Q: A histidine sits on an exposed strand of the target, an OsmC family protein from Limosilactobacillus. How does this 63-residue minibinder meet it?

Target: MGDSEWAIKNQAREHTFMCDTIKSDGQETGPNPVEYLTGAVNSCVTMSAGMVIKSHQLAIKNFHLTTSATTKDLGHSQSIVTKMHLQVAMDTDLSKEEQQSFVDHVLAVSTVYQTVAKAVAMTVTIAE

Starting binder: DKKLVLGSSIIYEDSKGKRYLSQQYIVDGIVNPLPRAEIKSDKQLKKKLKEFEKLLKEIQKNQ

Modelled complex:
Amino acid sequence: MGDSEWAIKNQAREHTFMCDTIKSDGQETGPNPVEYLTGAVNSCVTMSAGMVIKSHQLAIKNFHLTTSATTKDLGHSQSIVTKMHLQVAMDTDLSKEEQQSFVDHVLAVSTVYQTVAKAVAMTVTIAE
Amino acid sequence: DKKLVLGSSIIYEDSKGKRYLSQQYIVDGIVNPLPRAEIKSDKQLKKKLKEFEKLLKEIQKNQ
Repeated sequence: MGDSEWAIKNQAREHTFMCDTIKSDGQETGPNPVEYLTGAVNSCVTMSAGMVIKSHQLAIKNFHLTTSATTKDLGHSQSIVTKMHLQVAMDTDLSKEEQQSFVDHVLAVSTVYQTVAKAVAMTVTIAE
Repeated sequence: DKKLVLGSSIIYEDSKGKRYLSQQYIVDGIVNPLPRAEIKSDKQLKKKLKEFEKLLKEIQKNQ
């Protein structure tokens, strides 16, 4: 493994994290910027869900968030994330309406989700 | 008390339609990543997501 020409080392307080480009051989030193954006949304919502489940003592197990980001080529070496889809899976005896109320609450308190939703089309579904 | 098990799946689709799946599960704040995968089809993606949910159930059960 060699050094990556485009890798950026980020520091937030005492924490460091590598950002790199996707490489065909998989030897990149870290996620790319869009993967970080997608991961930030996924992490914010997942953390919010864990906190809500715990604080409200909800009978929800195996919470699983799948977040998909779709990039669109705009031409002229330009691209943008046009949409994200969030699929929520959970093991619970809650009704569909109660599950939707839980998800709505989690999204409402998720700072990164609410911020990115200002610029990116968001769809959210609850898996069966 | 059993610890909360959380699952995280991230799908990135680049501008050429190529898709990558990254998965991890979290138990008591400890992150356990799985190997990354290139998504070749929707059928493969559905299979990987179902297998991951089964893994989460197994982890929850075996605490």

A: The binder's first strand pairs with that strand, and its helix covers the histidine, the target's His64. All structures and outcomes here are computed, not measured.

Q: Does the binder become poorer with valine in place of Ile11 and tyrosine in place of Gln60?

A: No, it is predicted to bind better and becomes the current lead. Val11 keeps its strand pairing but stops touching the target's Thr66, which the binder's Leu49 picks up. Tyr60, like the glutamine, rests against target Lys61. The helix also reaches target Ala89 and Asp91, so it may sit more snugly, though neither edit is isolated.

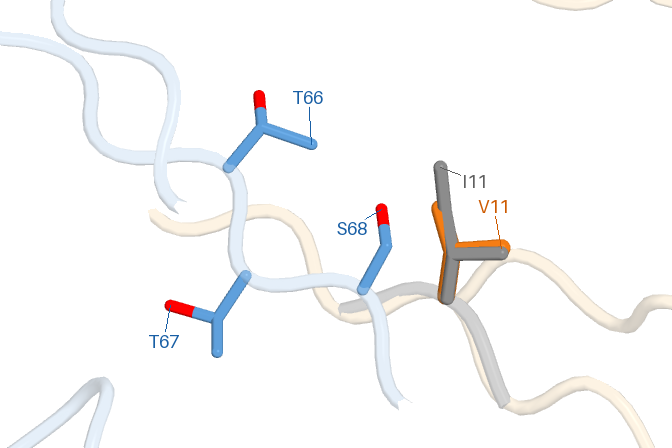
Valine in place of Ile11 near target Thr66 and Ser68, with old side chains gray, new ones orange and target residues blue. Only one of the repeated predictions is pictured each time, with dashes for its possible hydrogen bonds; the text counts only contacts that most of the models share.

Q: Against the current lead, is a mutant with leucine in place of Val11 and glutamate in place of Val27 tighter or looser?

A: Looser, by prediction, with no reliable pose. Val27 has no lasting target contact. Val11 lies against target Ser68, and leucine's lower preference for strands may matter there.

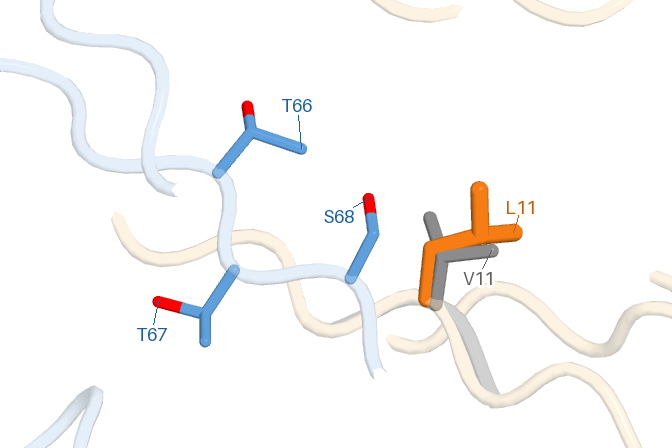
Leucine in place of Val11, by target Thr66 and Ser68.

Q: For tighter binding, is it worth synthesizing proline in place of Leu6, glycine in place of Tyr12 and glutamine in place of Glu13?

A: No, binding is expected to worsen, and the pose becomes uncertain. In the current lead, Leu6 nestles against target Thr46, Gly50 and Phe63, Tyr12 covers target Ile22, Val34 and Glu35, and Glu13 extends the pairing. Proline and glycine could both unsettle this strand.

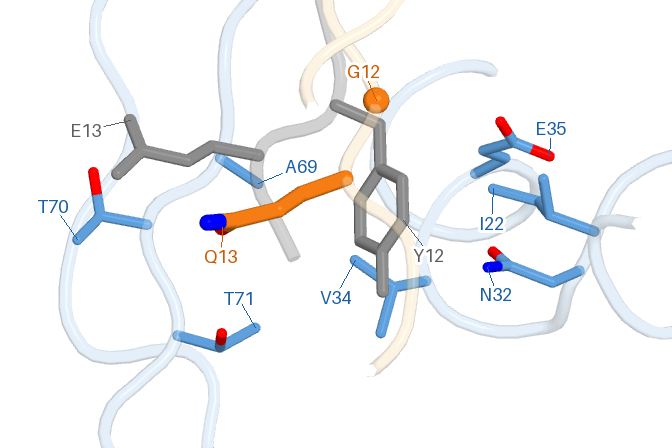
Glycine in place of Tyr12 and glutamine in place of Glu13, near target Glu35 and Thr71.

Q: How does affinity change with valine in place of Tyr12, asparagine in place of Ser15 and proline in place of Glu53?

A: It probably falls, and the model finds no convincing placement. Valine has less reach than the ring, and Ser15 normally touches target Asp73. Proline cannot make Glu53's hydrogen bond to target His64 and may kink the helix.

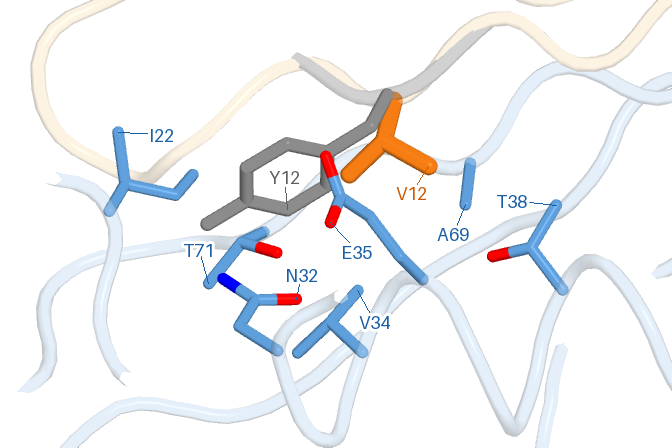
Valine in place of Tyr12, by target Ile22, Val34 and Glu35.

Q: Is the binder stickier with alanine in place of both Ser9 and Val11?

A: No, it is predicted to be less sticky, without a dependable pose. Alanine lacks the hydroxyl that Ser9 offers target His64, and both edits may weaken the strand.

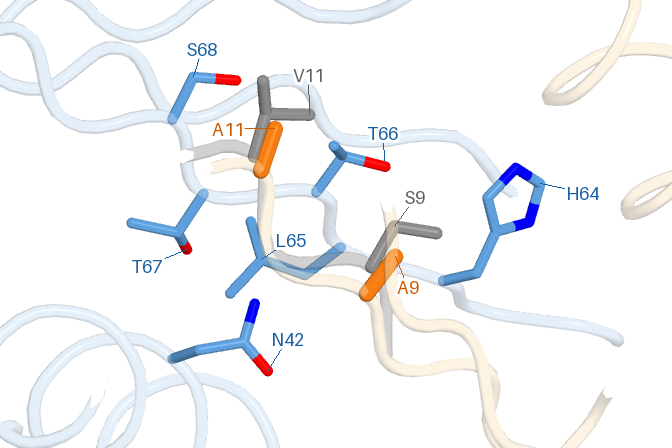
Alanine in place of Ser9 and Val11, along target His64 to Ser68.

Q: Would you keep or drop phenylalanine in place of Leu56 with arginine in place of Lys57?

A: Either way; predicted binding hardly shifts, and the current lead stays. Phe56 covers target Asn62 and His64 as leucine does. Arg57 preserves the salt bridge to target Asp91 and adds contact with Asn62, while the binder's Glu53 loses target Ala89.

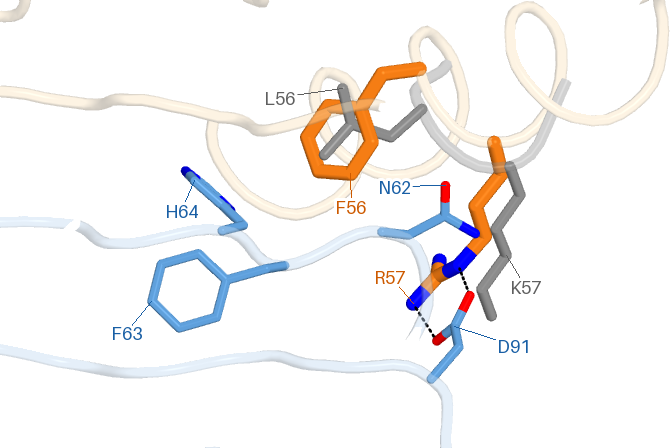
Phenylalanine in place of Leu56 and arginine in place of Lys57, near target Asn62, His64 and Asp91.

Q: Do glutamate in place of Ser9 and tyrosine in place of Leu56 make a poorer binder?

A: Yes, poorer in the prediction, with no trustworthy pose. Since position 56 can accept a ring, suspicion falls on Glu9, which may be too long and charged for the space by target His64 and Thr66.

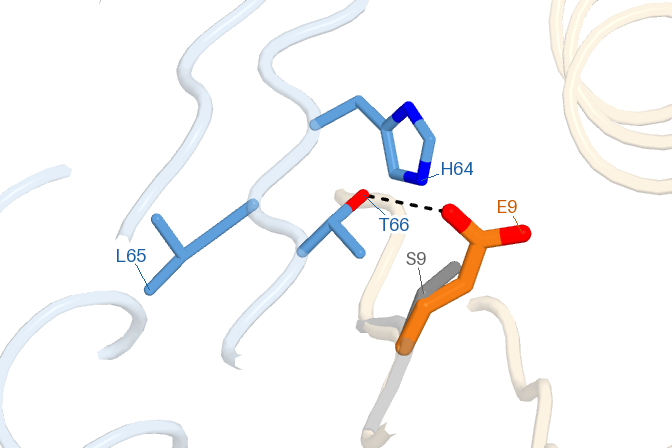
Glutamate in place of Ser9, by target His64 and Thr66.

Q: Is binding tighter or looser with serine in place of Gly7, histidine in place of Leu49 and glutamate in place of Leu56?

A: Much looser, the model predicts, and the pose is unresolved. Gly7 pairs with target Phe63 and Leu65, where a side chain may crowd. Polar replacements for the leucines could also spoil the helix's cover over target Asn62, His64 and Thr66.

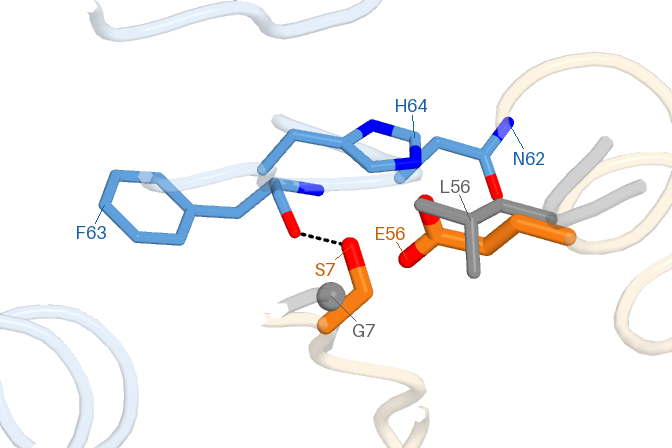
Serine in place of Gly7 and glutamate in place of Leu56, near target Asn62 to His64.

Q: Is a mutant with lysine in place of Ile10 and leucine in place of Lys57 worth making?

A: No, it is expected to bind far worse and has no clear pose. Ile10 fits against Thr38, Gly39 and Asn42 on a target helix, where lysine might bury a charge. Leu57 cannot form the salt bridge to target Asp91.

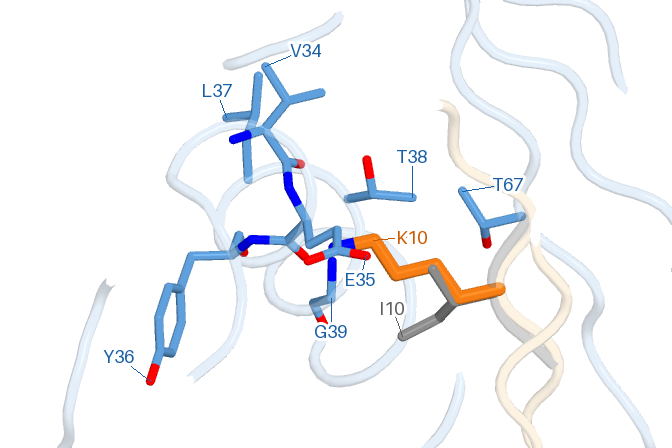
Lysine in place of Ile10, overlaid on the earlier pose near target Thr38 and Gly39.

Q: What happens to affinity with arginine in place of Ser9, tyrosine in place of Ile10 and methionine in place of Tyr20?

A: Predicted affinity drops sharply, and no placement is credible. Two bulky side chains may overcrowd the middle of the paired strand. Methionine also replaces a ring that leans on target Ile22.

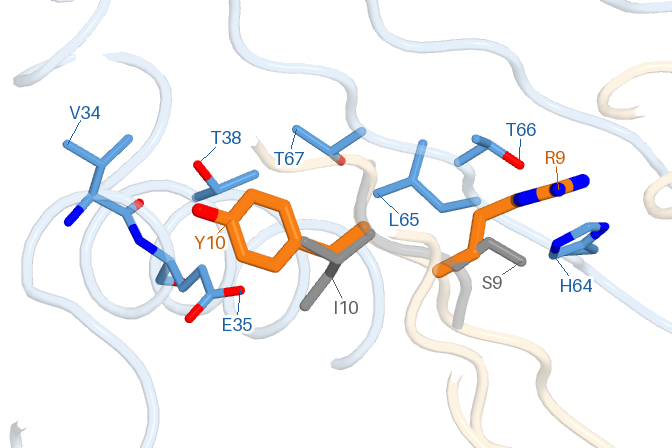
Arginine in place of Ser9 and tyrosine in place of Ile10, overlaid on the earlier pose near target His64 and Thr38.

Q: Would valine in place of Leu6 and histidine in place of Tyr12 make it stickier?

A: No, likely less sticky, with the modelled pose in doubt. Valine may fall short of target Phe63, and histidine brings a smaller, more polar ring to target Ile22 and Val34.

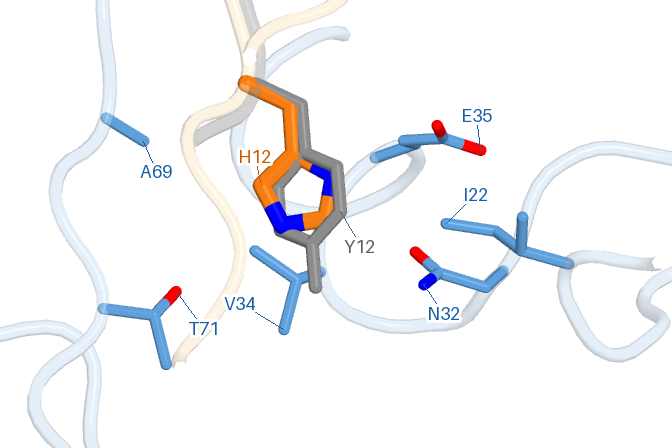
Histidine in place of Tyr12, by target Ile22, Val34 and Glu35.

Q: Keep or drop phenylalanine in place of Tyr12, alanine in place of Leu34 and phenylalanine in place of Leu56?

A: Drop it; predicted binding suffers. Both rings keep the old contacts, Phe12 adds target Asn32, and position 34 has no steady contact either way. The helix gains a contact with target Asn62 but loses some with His64, Ala89 and Asp91, which may explain the decline.

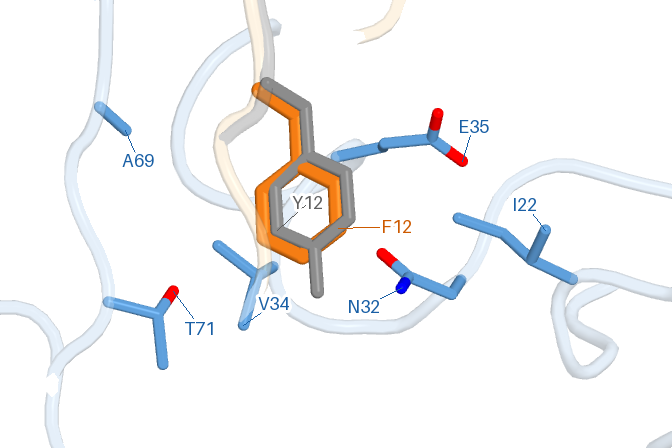
Phenylalanine in place of Tyr12, by target Ile22, Asn32 and Glu35.

Q: Is the binder poorer with alanine in place of Leu6, glutamate in place of Ser9 and lysine in place of Leu56?

A: Yes, it is computed to be far poorer, with no settled pose. Alanine plausibly leaves a gap by target Phe63, while two new charges flank target His64.

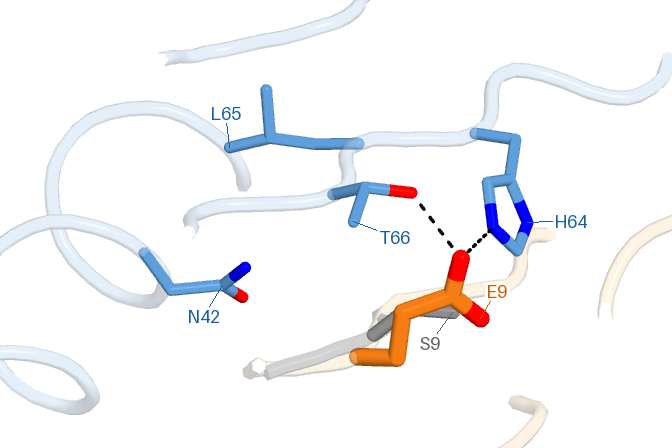
Glutamate in place of Ser9, by target Asn42, His64 and Thr66.

Q: Tighter or looser with alanine in place of Val11 and lysine in place of Arg36?

A: Looser, as modelled. Ala11 retains the pairing and touches target Ser68, and Lys36 retains the salt bridge to target Glu28, so contacts don't explain it. The pose survives Ala11 here, hinting that losing Ser9 helped undo the double alanine mutant.

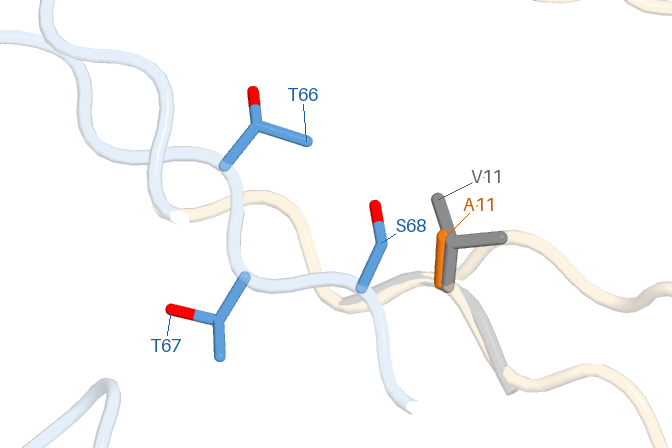
Alanine in place of Val11, by target Thr66 and Ser68.

Q: Should I synthesize alanine in place of Gln24 with aspartate in place of Glu53?

A: Yes, likely worth it: the predicted gain is large, making this the current lead. Position 24, on the second strand, has no regular target contact before or after. The shorter Asp53 keeps the hydrogen bond to target His64 but sheds its packing against His64 and Ala89, and the binder's Lys57 loses its salt bridge. However, the binder's Leu4 reaches target Lys61 and Asn62, and its Val5 pairs with Lys61. That longer pairing may be the benefit, though neither edit can be credited alone.

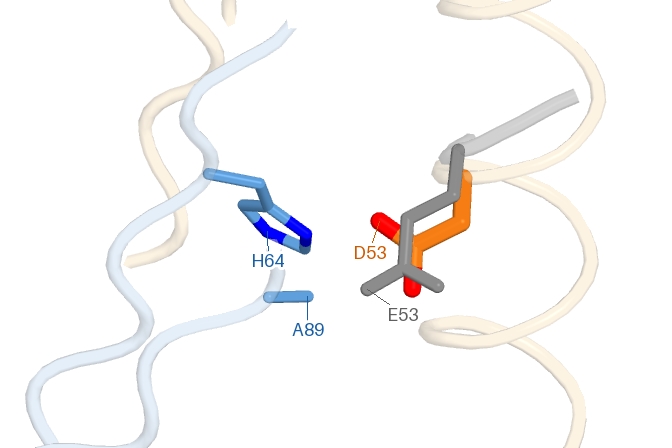
Aspartate in place of Glu53, by target His64 and Ala89.

Q: How is affinity affected by phenylalanine in place of Tyr12, isoleucine in place of Ala37 and aspartate in place of Gln44?

A: It probably rises, and this becomes the current lead. Phe12 keeps target Glu35 but loses Ile22, Asn32 and Val34, and positions 37 and 44 make no lasting target contact. The binder's Leu6 gains target Gly50, while its Leu4 stops touching target Lys61 and pairing with target Ala69 disappears. These contacts don't explain the gain, and Phe12 also appears in a losing mutant.

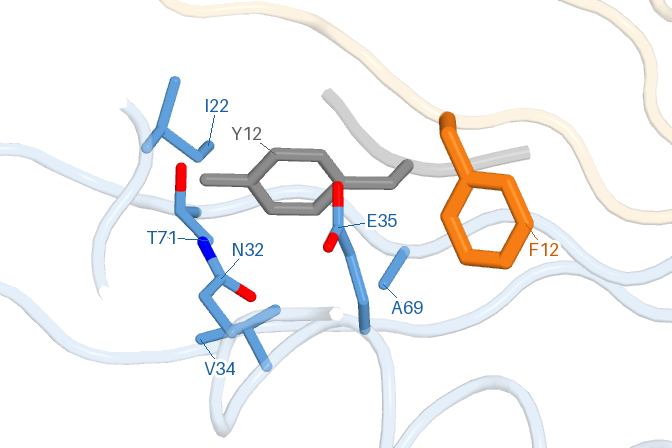
Phenylalanine in place of Tyr12, by target Ile22, Val34 and Glu35.

Q: Which design is best overall?

A: That one, with a confident modelled interface and far better predicted binding than the start.

Final binder: DKKLVLGSSIVFEDSKGKRYLSQAYIVDGIVNPLPRIEIKSDKDLKKKLKEFDKLLKEIYKNQ

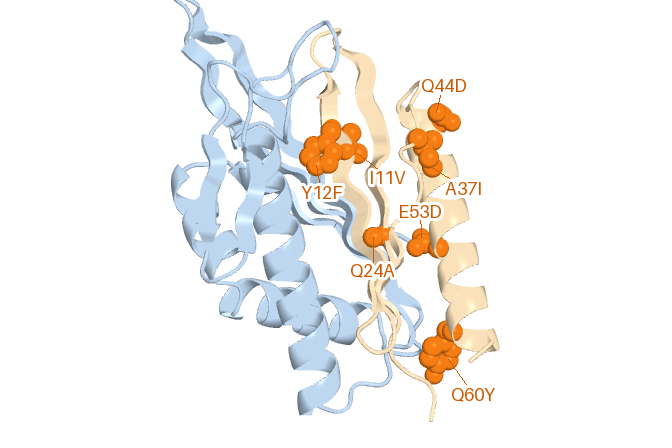
The final complex, with the target pale blue, the binder pale orange and changed side chains as orange spheres.

Q: What does this target want from a binder?

A: The predictions favor a strand, binder positions 5 to 11, paired with target Lys61 to Thr67. It carries leucine at 6, glycine at 7, small polar serines at 8 and 9 by target Asn42 and His64, and branched hydrophobic residues at 10 and 11, followed by phenylalanine or tyrosine at 12. On the helix, they favor hydrophobic residues at 49, 52 and 56 around target His64, with aspartate at 53 hydrogen-bonding to it.

They disfavor proline in either element, bulk or charge at 9 and 10, charge at 56, and smaller residues at 6. Because every mutant combines edits, these preferences remain inferences.